The target is the chemotaxis protein CheA.

Target sequence: MTIQECYKKMGADYENVLKRLYSEGMIRKFARMFLDDDSYPKLERSLKEENVEEAFRAAHTLKGVCQNLGFTNLYHPTYELTEVLRAGTLEGSKEWFDRVTEQYNITIDAIRAVQ

Starting minibinder: SGGIRRLLRQMAEDVLKAVFKRVKELYQEAEKESEGLSEEGAERVDERKDRAIARVFKEAAEEYNAILAQVQ

A model of the two together, with the target as the first chain:
Amino acid sequence: MTIQECYKKMGADYENVLKRLYSEGMIRKFARMFLDDDSYPKLERSLKEENVEEAFRAAHTLKGVCQNLGFTNLYHPTYELTEVLRAGTLEGSKEWFDRVTEQYNITIDAIRAVQ
Amino acid sequence: SGGIRRLLRQMAEDVLKAVFKRVKELYQEAEKESEGLSEEGAERVDERKDRAIARVFKEAAEEYNAILAQVQ
């Protein structure tokens, strides 16, 4: 799978990502670095521990990574989860976290499939 | 010379790792700075963060390409 096909699966406009990140080589490297990013694992753990403040920080960080790397389909549910957690409550967070997890797995699998 | 090329490639990769870390830090710092601010104040913090991130990417691209040019 090409990096462009990967970004299509992520819902991204690849040309806009290329303008932000300057080269396909840098895009490939940043996408692979996301495989080792700990924002999602921290988010999962914080929600399990019902630590709303830590969950908010992890979600907000994950949102920023998605926004800048062009992971549009993961960005959207992460944004919504961040806003739920900003309110200081877990109410409604499970539905959004389930969508974050779904899109995270799709994103990870797509990045791993890039040649 | 193969050892030097490997070192230069590692240096280039380290530039990008530092960018990844810095972008995450800028998001966390902006959130902290925005606590207790008006909506307008929070928007100003967010705009400053976006400009800082754009600069980080631009400077990283320049450094990354300069290092890789030495690898040839």

All structures and effects on binding described here are computed, not measured.

Q: Do Q28->L in the binder's first helix and F57->D in its second, made together, improve predicted binding?

A: No, predicted binding is far worse, and the start remains the running best. Binder Q28 originally hydrogen-bonds to target T61, while binder F57 nestles among target R20, L21, Y22, F30 and N68. The variant cannot be placed reliably on the target. Putting a charge in a largely hydrophobic site is a plausible cause, but neither mutation is tested alone.

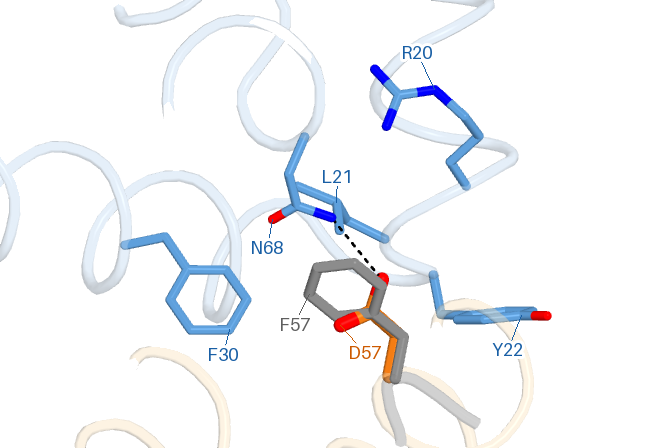
F57->D near target R20, L21, Y22, F30 and N68, with the old side chain gray, the new one orange and target residues blue. Throughout, dashed lines are the polar contacts of just the one model drawn; a bond that most other predictions lack is treated as absent in the text.

Q: Is A61->I, in the second helix, predicted to be affinity-enhancing, affinity-reducing or affinity-neutral?

A: Strongly affinity-enhancing in the prediction, and it becomes the running best. Alanine touches target Y22 and M26; isoleucine also reaches L21 and F30, probably filling hydrophobic space that a methyl group leaves empty. Elsewhere, binder K24 and Y64 gain hydrogen bonds to target S39 and K29 respectively, while binder Q28 loses its bond to target T61.

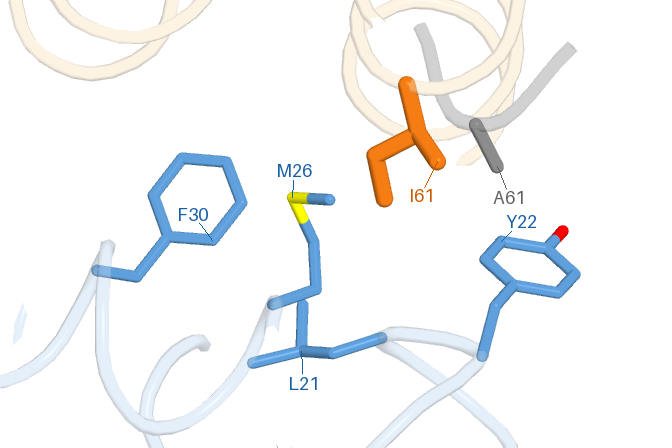
A61->I beside target L21, Y22, M26 and F30.

Q: What effect do L16->Y, in the first helix, and I61->Y together have on modelled affinity?

A: Modelled affinity decreases sharply, so both are dropped. Binder Y16 keeps leucine's neighbours, target M26, K29, F30 and M33. Binder Y61 retains target Y22 and M26 but loses L21 and F30. Bulky, polar-tipped rings may fit this patch poorly, though the blame cannot be divided between them.

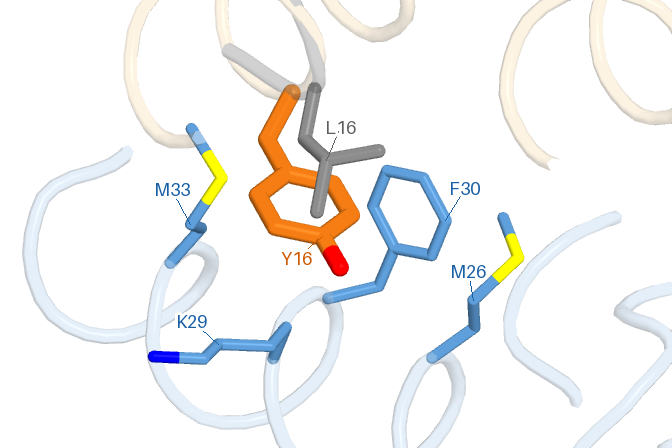
L16->Y beside target M26, K29, F30 and M33.

Q: After Y27->E, in the first helix, how well is the binder expected to bind?

A: Probably far less well than before, so tyrosine stays. Its ring lies against target H60 and G64, and it hydrogen-bonds to Q67 and N68. Glutamate touches and hydrogen-bonds to H60 alone. Glycine leaves a flat spot on a helix, which a broad ring likely covers better than a carboxylate can.

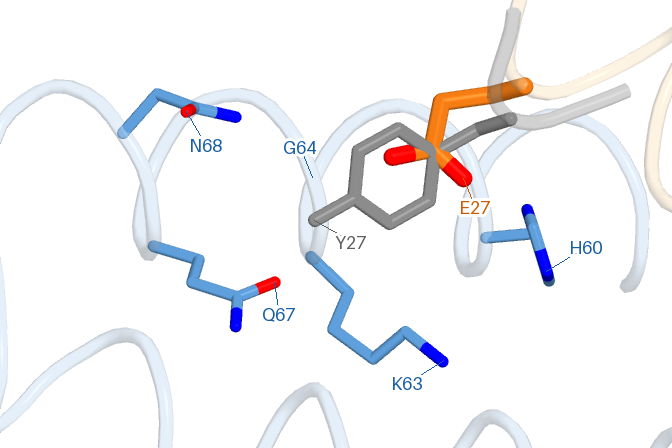
Y27->E with target H60, K63, G64, Q67 and N68.

Q: If V19->I and E31->L, both in the first helix, were the only differences from the running best, would predicted binding remain the same?

A: No, it is predicted to fall steeply, and neither is kept. Binder I19 touches target F30 just as valine does. Binder L31 keeps target F56 and adds R57 and H60, but gives up glutamate's salt bridge to R86. Either that lost pairing or crowding at binder position 19 could be responsible.

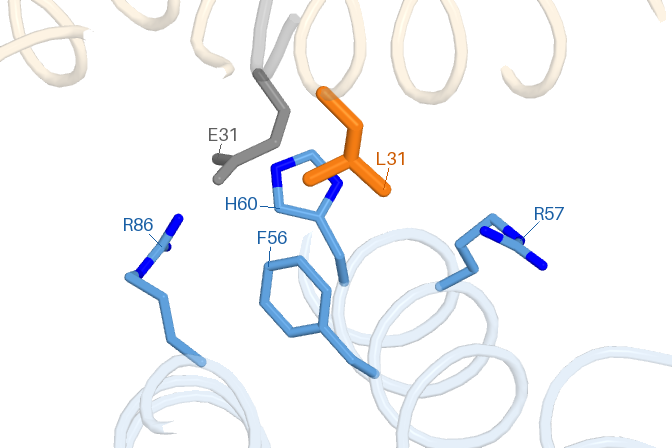
E31->L with target F56, R57, H60 and R86.

Q: Do F20->Y, in the first helix, and E35->R, in the loop, make the binder bind better?

A: Yes, predicted binding goes up, and both join the running best. Binder Y20 stays against target F30 and M33, trading F34, V65 and L69 for contact and a hydrogen bond with D37. Tyrosine seems suited to a spot where hydrophobic surface meets a carboxylate. Binder E35 has no lasting partner, whereas R35 sits near the like charge of target R57. The hydrogen bond is the more tempting explanation, but this round cannot separate the mutations.

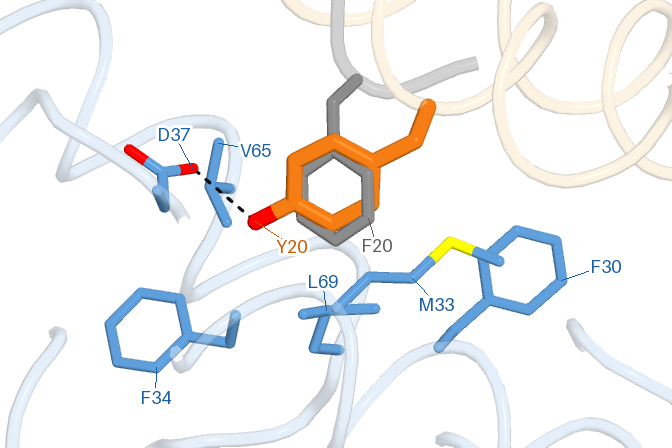
F20->Y among target F30, M33, F34, D37, V65 and L69.

Q: Would you class L16->I with Y27->F as affinity-enhancing, affinity-reducing or affinity-neutral?

A: Affinity-reducing, according to the prediction, so the running best stands. Binder I16 meets target M26, K29 and F30, as leucine does. Binder F27 still covers target H60 and G64 and makes a backbone hydrogen bond to H60, but the bond to N68 is gone. The missing hydroxyl may matter, as may isoleucine's different branching.

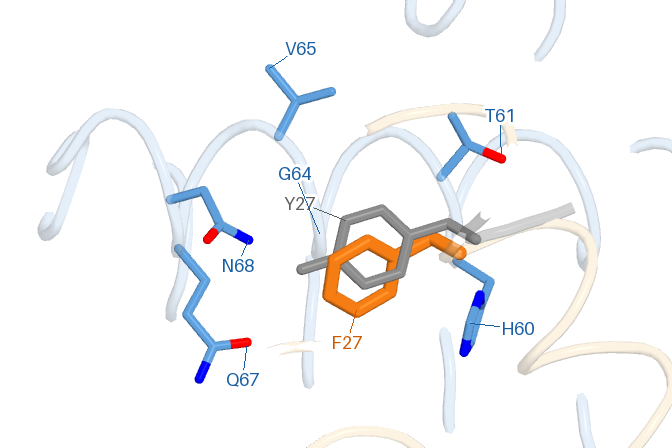
Y27->F with target H60, T61, G64, V65, Q67 and N68.

Q: How does A30->L, in the first helix, affect computed affinity?

A: Computed affinity decreases, and alanine stays. Alanine has no consistent contact with the target, and leucine only grazes target H60. Binder S34 and E39 gain hydrogen bonds to target R86 and Y79 respectively, so the contacts do not explain the decline.

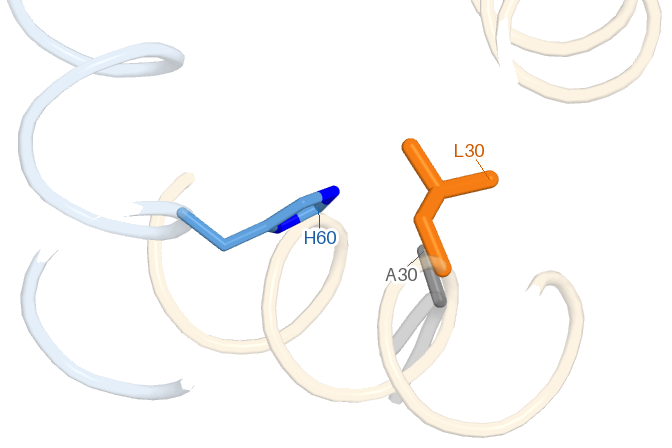
A30->L beside target H60.

Q: With L16->M alone, how well is the binder expected to bind?

A: Probably much less well, so leucine is retained. Methionine touches the same target residues, M26, K29 and F30, but binder K58 loses target Y22 and binder I61 loses target L21. Leucine's shape may help seat the second helix in a way that the longer, more flexible methionine does not.

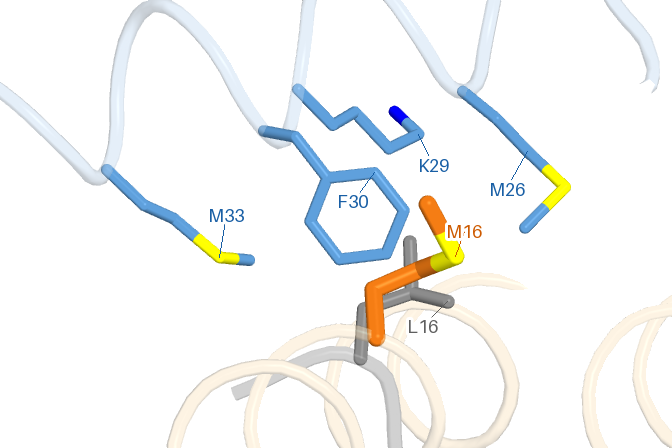
L16->M beside target M26, K29, F30 and M33.

Q: If A54->Y, in the second helix, were the only difference from the running best, would predicted binding remain the same?

A: No, it is predicted to decrease greatly, and the mutation is discarded. Alanine makes no regular contact with the target. Tyrosine meets target F30, M33 and D37 and hydrogen-bonds to D37, but the binder now sits differently. Those are the partners of binder Y20 in the running best, suggesting that the new ring competes for an occupied site.

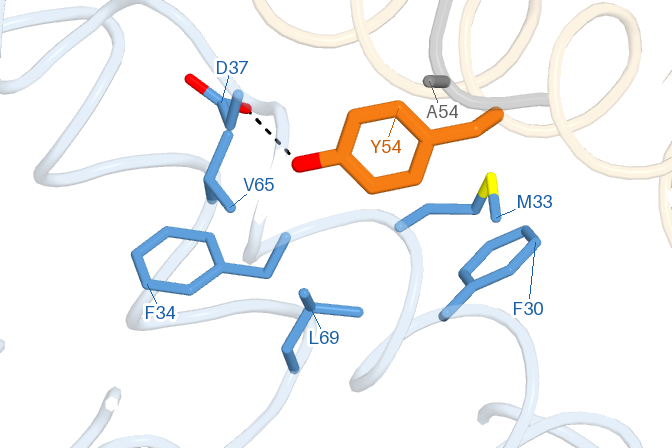
A54->Y, with the old binder laid onto the new pose, near target F30, M33, F34, D37, V65 and L69.

Q: Does E13->K, in the first helix, strengthen predicted binding?

A: No, the variant is predicted to bind worse, so glutamate stays. Binder E13 forms a salt bridge with target K29, while lysine finds no stable partner. Losing this charge pair beside the hydrophobic patch is the likely cost.

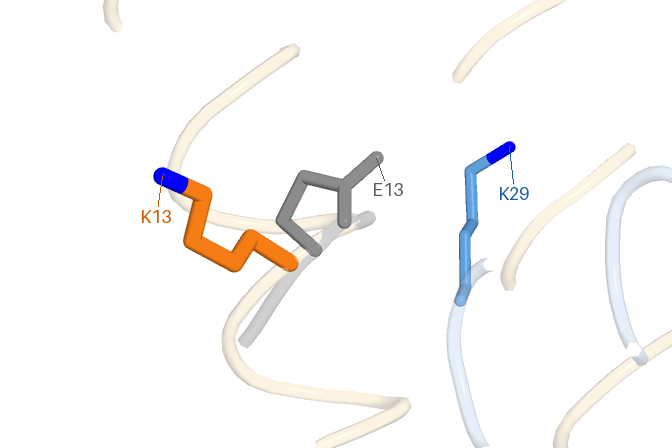
E13->K beside target K29.

Q: Is V19->A expected to enhance affinity, reduce it or leave it alone?

A: It enhances predicted affinity and is carried into the running best. Alanine still touches target F30, and binder I61 regains a contact with F30 that has lapsed along the way. A smaller side chain may let the helices settle around that ring. This fits the poor showing of the larger isoleucine here, although that round also changes binder E31.

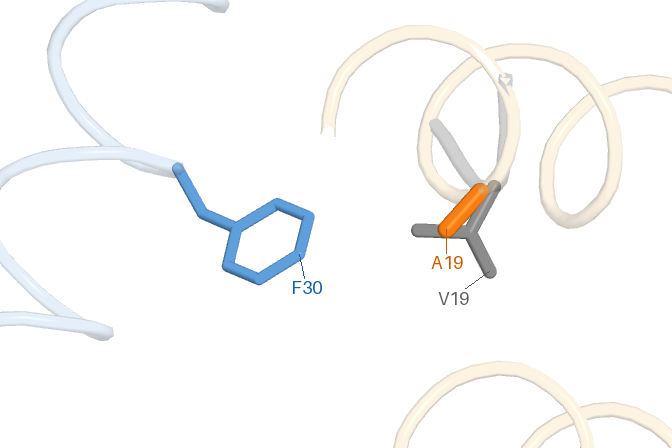
V19->A beside target F30.

Q: What does K17->R, in the first helix, do to modelled affinity?

A: It has no discernible effect on modelled affinity, and lysine stays. Both side chains rest against target M33. Each offers a long hydrocarbon stem and a positive tip, which presumably makes them interchangeable here.

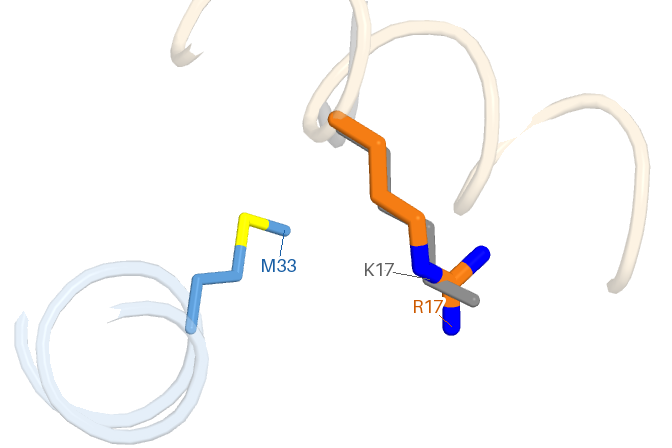
K17->R beside target M33.

Q: After E31->R, how well is the binder expected to bind?

A: Probably about as well as before, so the running best is unchanged. By now binder E31 leans on target F56 and H60 without its earlier salt bridge to R86. Arginine keeps both neighbours and adds target R57, despite their like charges. Meanwhile binder R35 is no longer near that arginine, and binder Q28 hydrogen-bonds to its backbone. Gains and penalties may cancel.

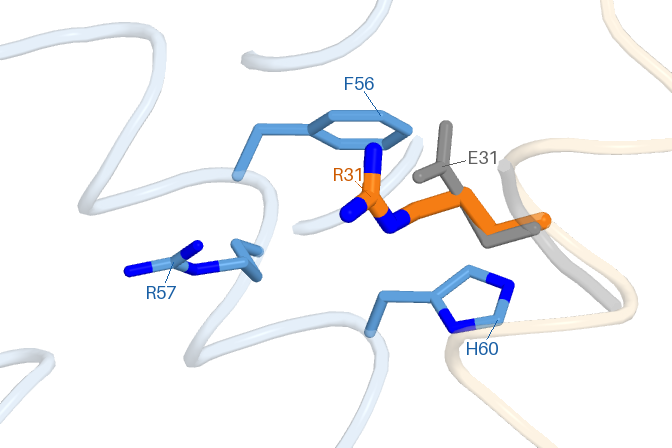
E31->R with target F56, R57 and H60.

Q: If I4->S, early in the first helix, were the only change, would predicted binding remain the same?

A: Yes, it is predicted to stay about the same, and the mutation is not adopted. Neither residue holds a contact with the target, which probably explains why swapping a hydrophobic side chain for a small polar one matters so little.

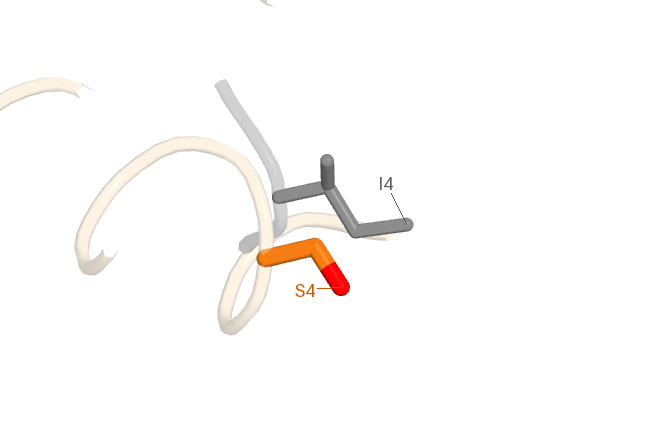
I4->S, with no target residue close enough to be drawn.

Q: Does F57->Y make the binder bind the target better?

A: No, predicted binding stays about the same, and phenylalanine remains. Tyrosine keeps the contacts with target R20, L21, F30 and N68 and adds a hydrogen bond to N68. However, binder Y27 loses contact with target H60, and binder I61 with target F30, possibly offsetting the new bond.

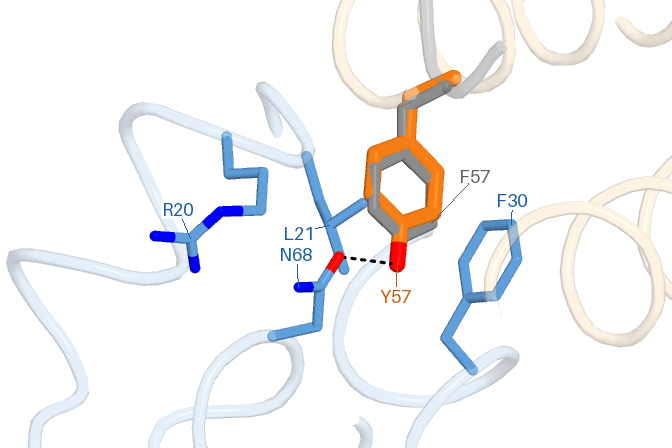
F57->Y among target R20, L21, F30 and N68.

The best design in the series carries V19->A, F20->Y, E35->R and A61->I. It is predicted to bind far better than the start, with a confidently modelled interface.

Its sequence: SGGIRRLLRQMAEDVLKAAYKRVKELYQEAEKESRGLSEEGAERVDERKDRAIARVFKEAIEEYNAILAQVQ

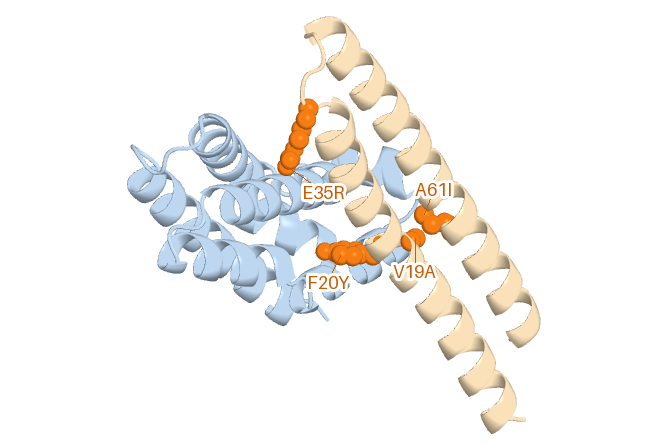
The whole final complex, with the target pale blue, the binder pale orange and the side chains that differ from the start as orange spheres.

The predictions favor a close hydrophobic fit around target L21, Y22, M26 and F30. On the binder, that means isoleucine at 61, leucine at 16, a small alanine at 19 and an aromatic ring, phenylalanine or tyrosine, at 57.

Around that core, they favor side chains with matching polar partners. Binder E13 pairs with target K29, and binder Y27 covers target H60 and G64 while hydrogen-bonding to Q67 or N68. Binder Y20 bonds to target D37, though its benefit is seen only alongside binder R35, which pairs with target E53 in the final model. Binder K24 forms salt bridges with target D37 and D38, and binder Y64 meets target M26 and K29, but neither is varied. Binder positions 4, 17 and 31 tolerate the single mutations tried.

The predictions argue against lysine at binder position 13, methionine at 16, glutamate at 27, and added bulk at 30 or 54. On the weaker evidence of paired mutations, they also discourage aspartate at 57, tyrosine at 16 or 61, isoleucine at 16 or 19, phenylalanine at 27 and leucine at 28 or 31.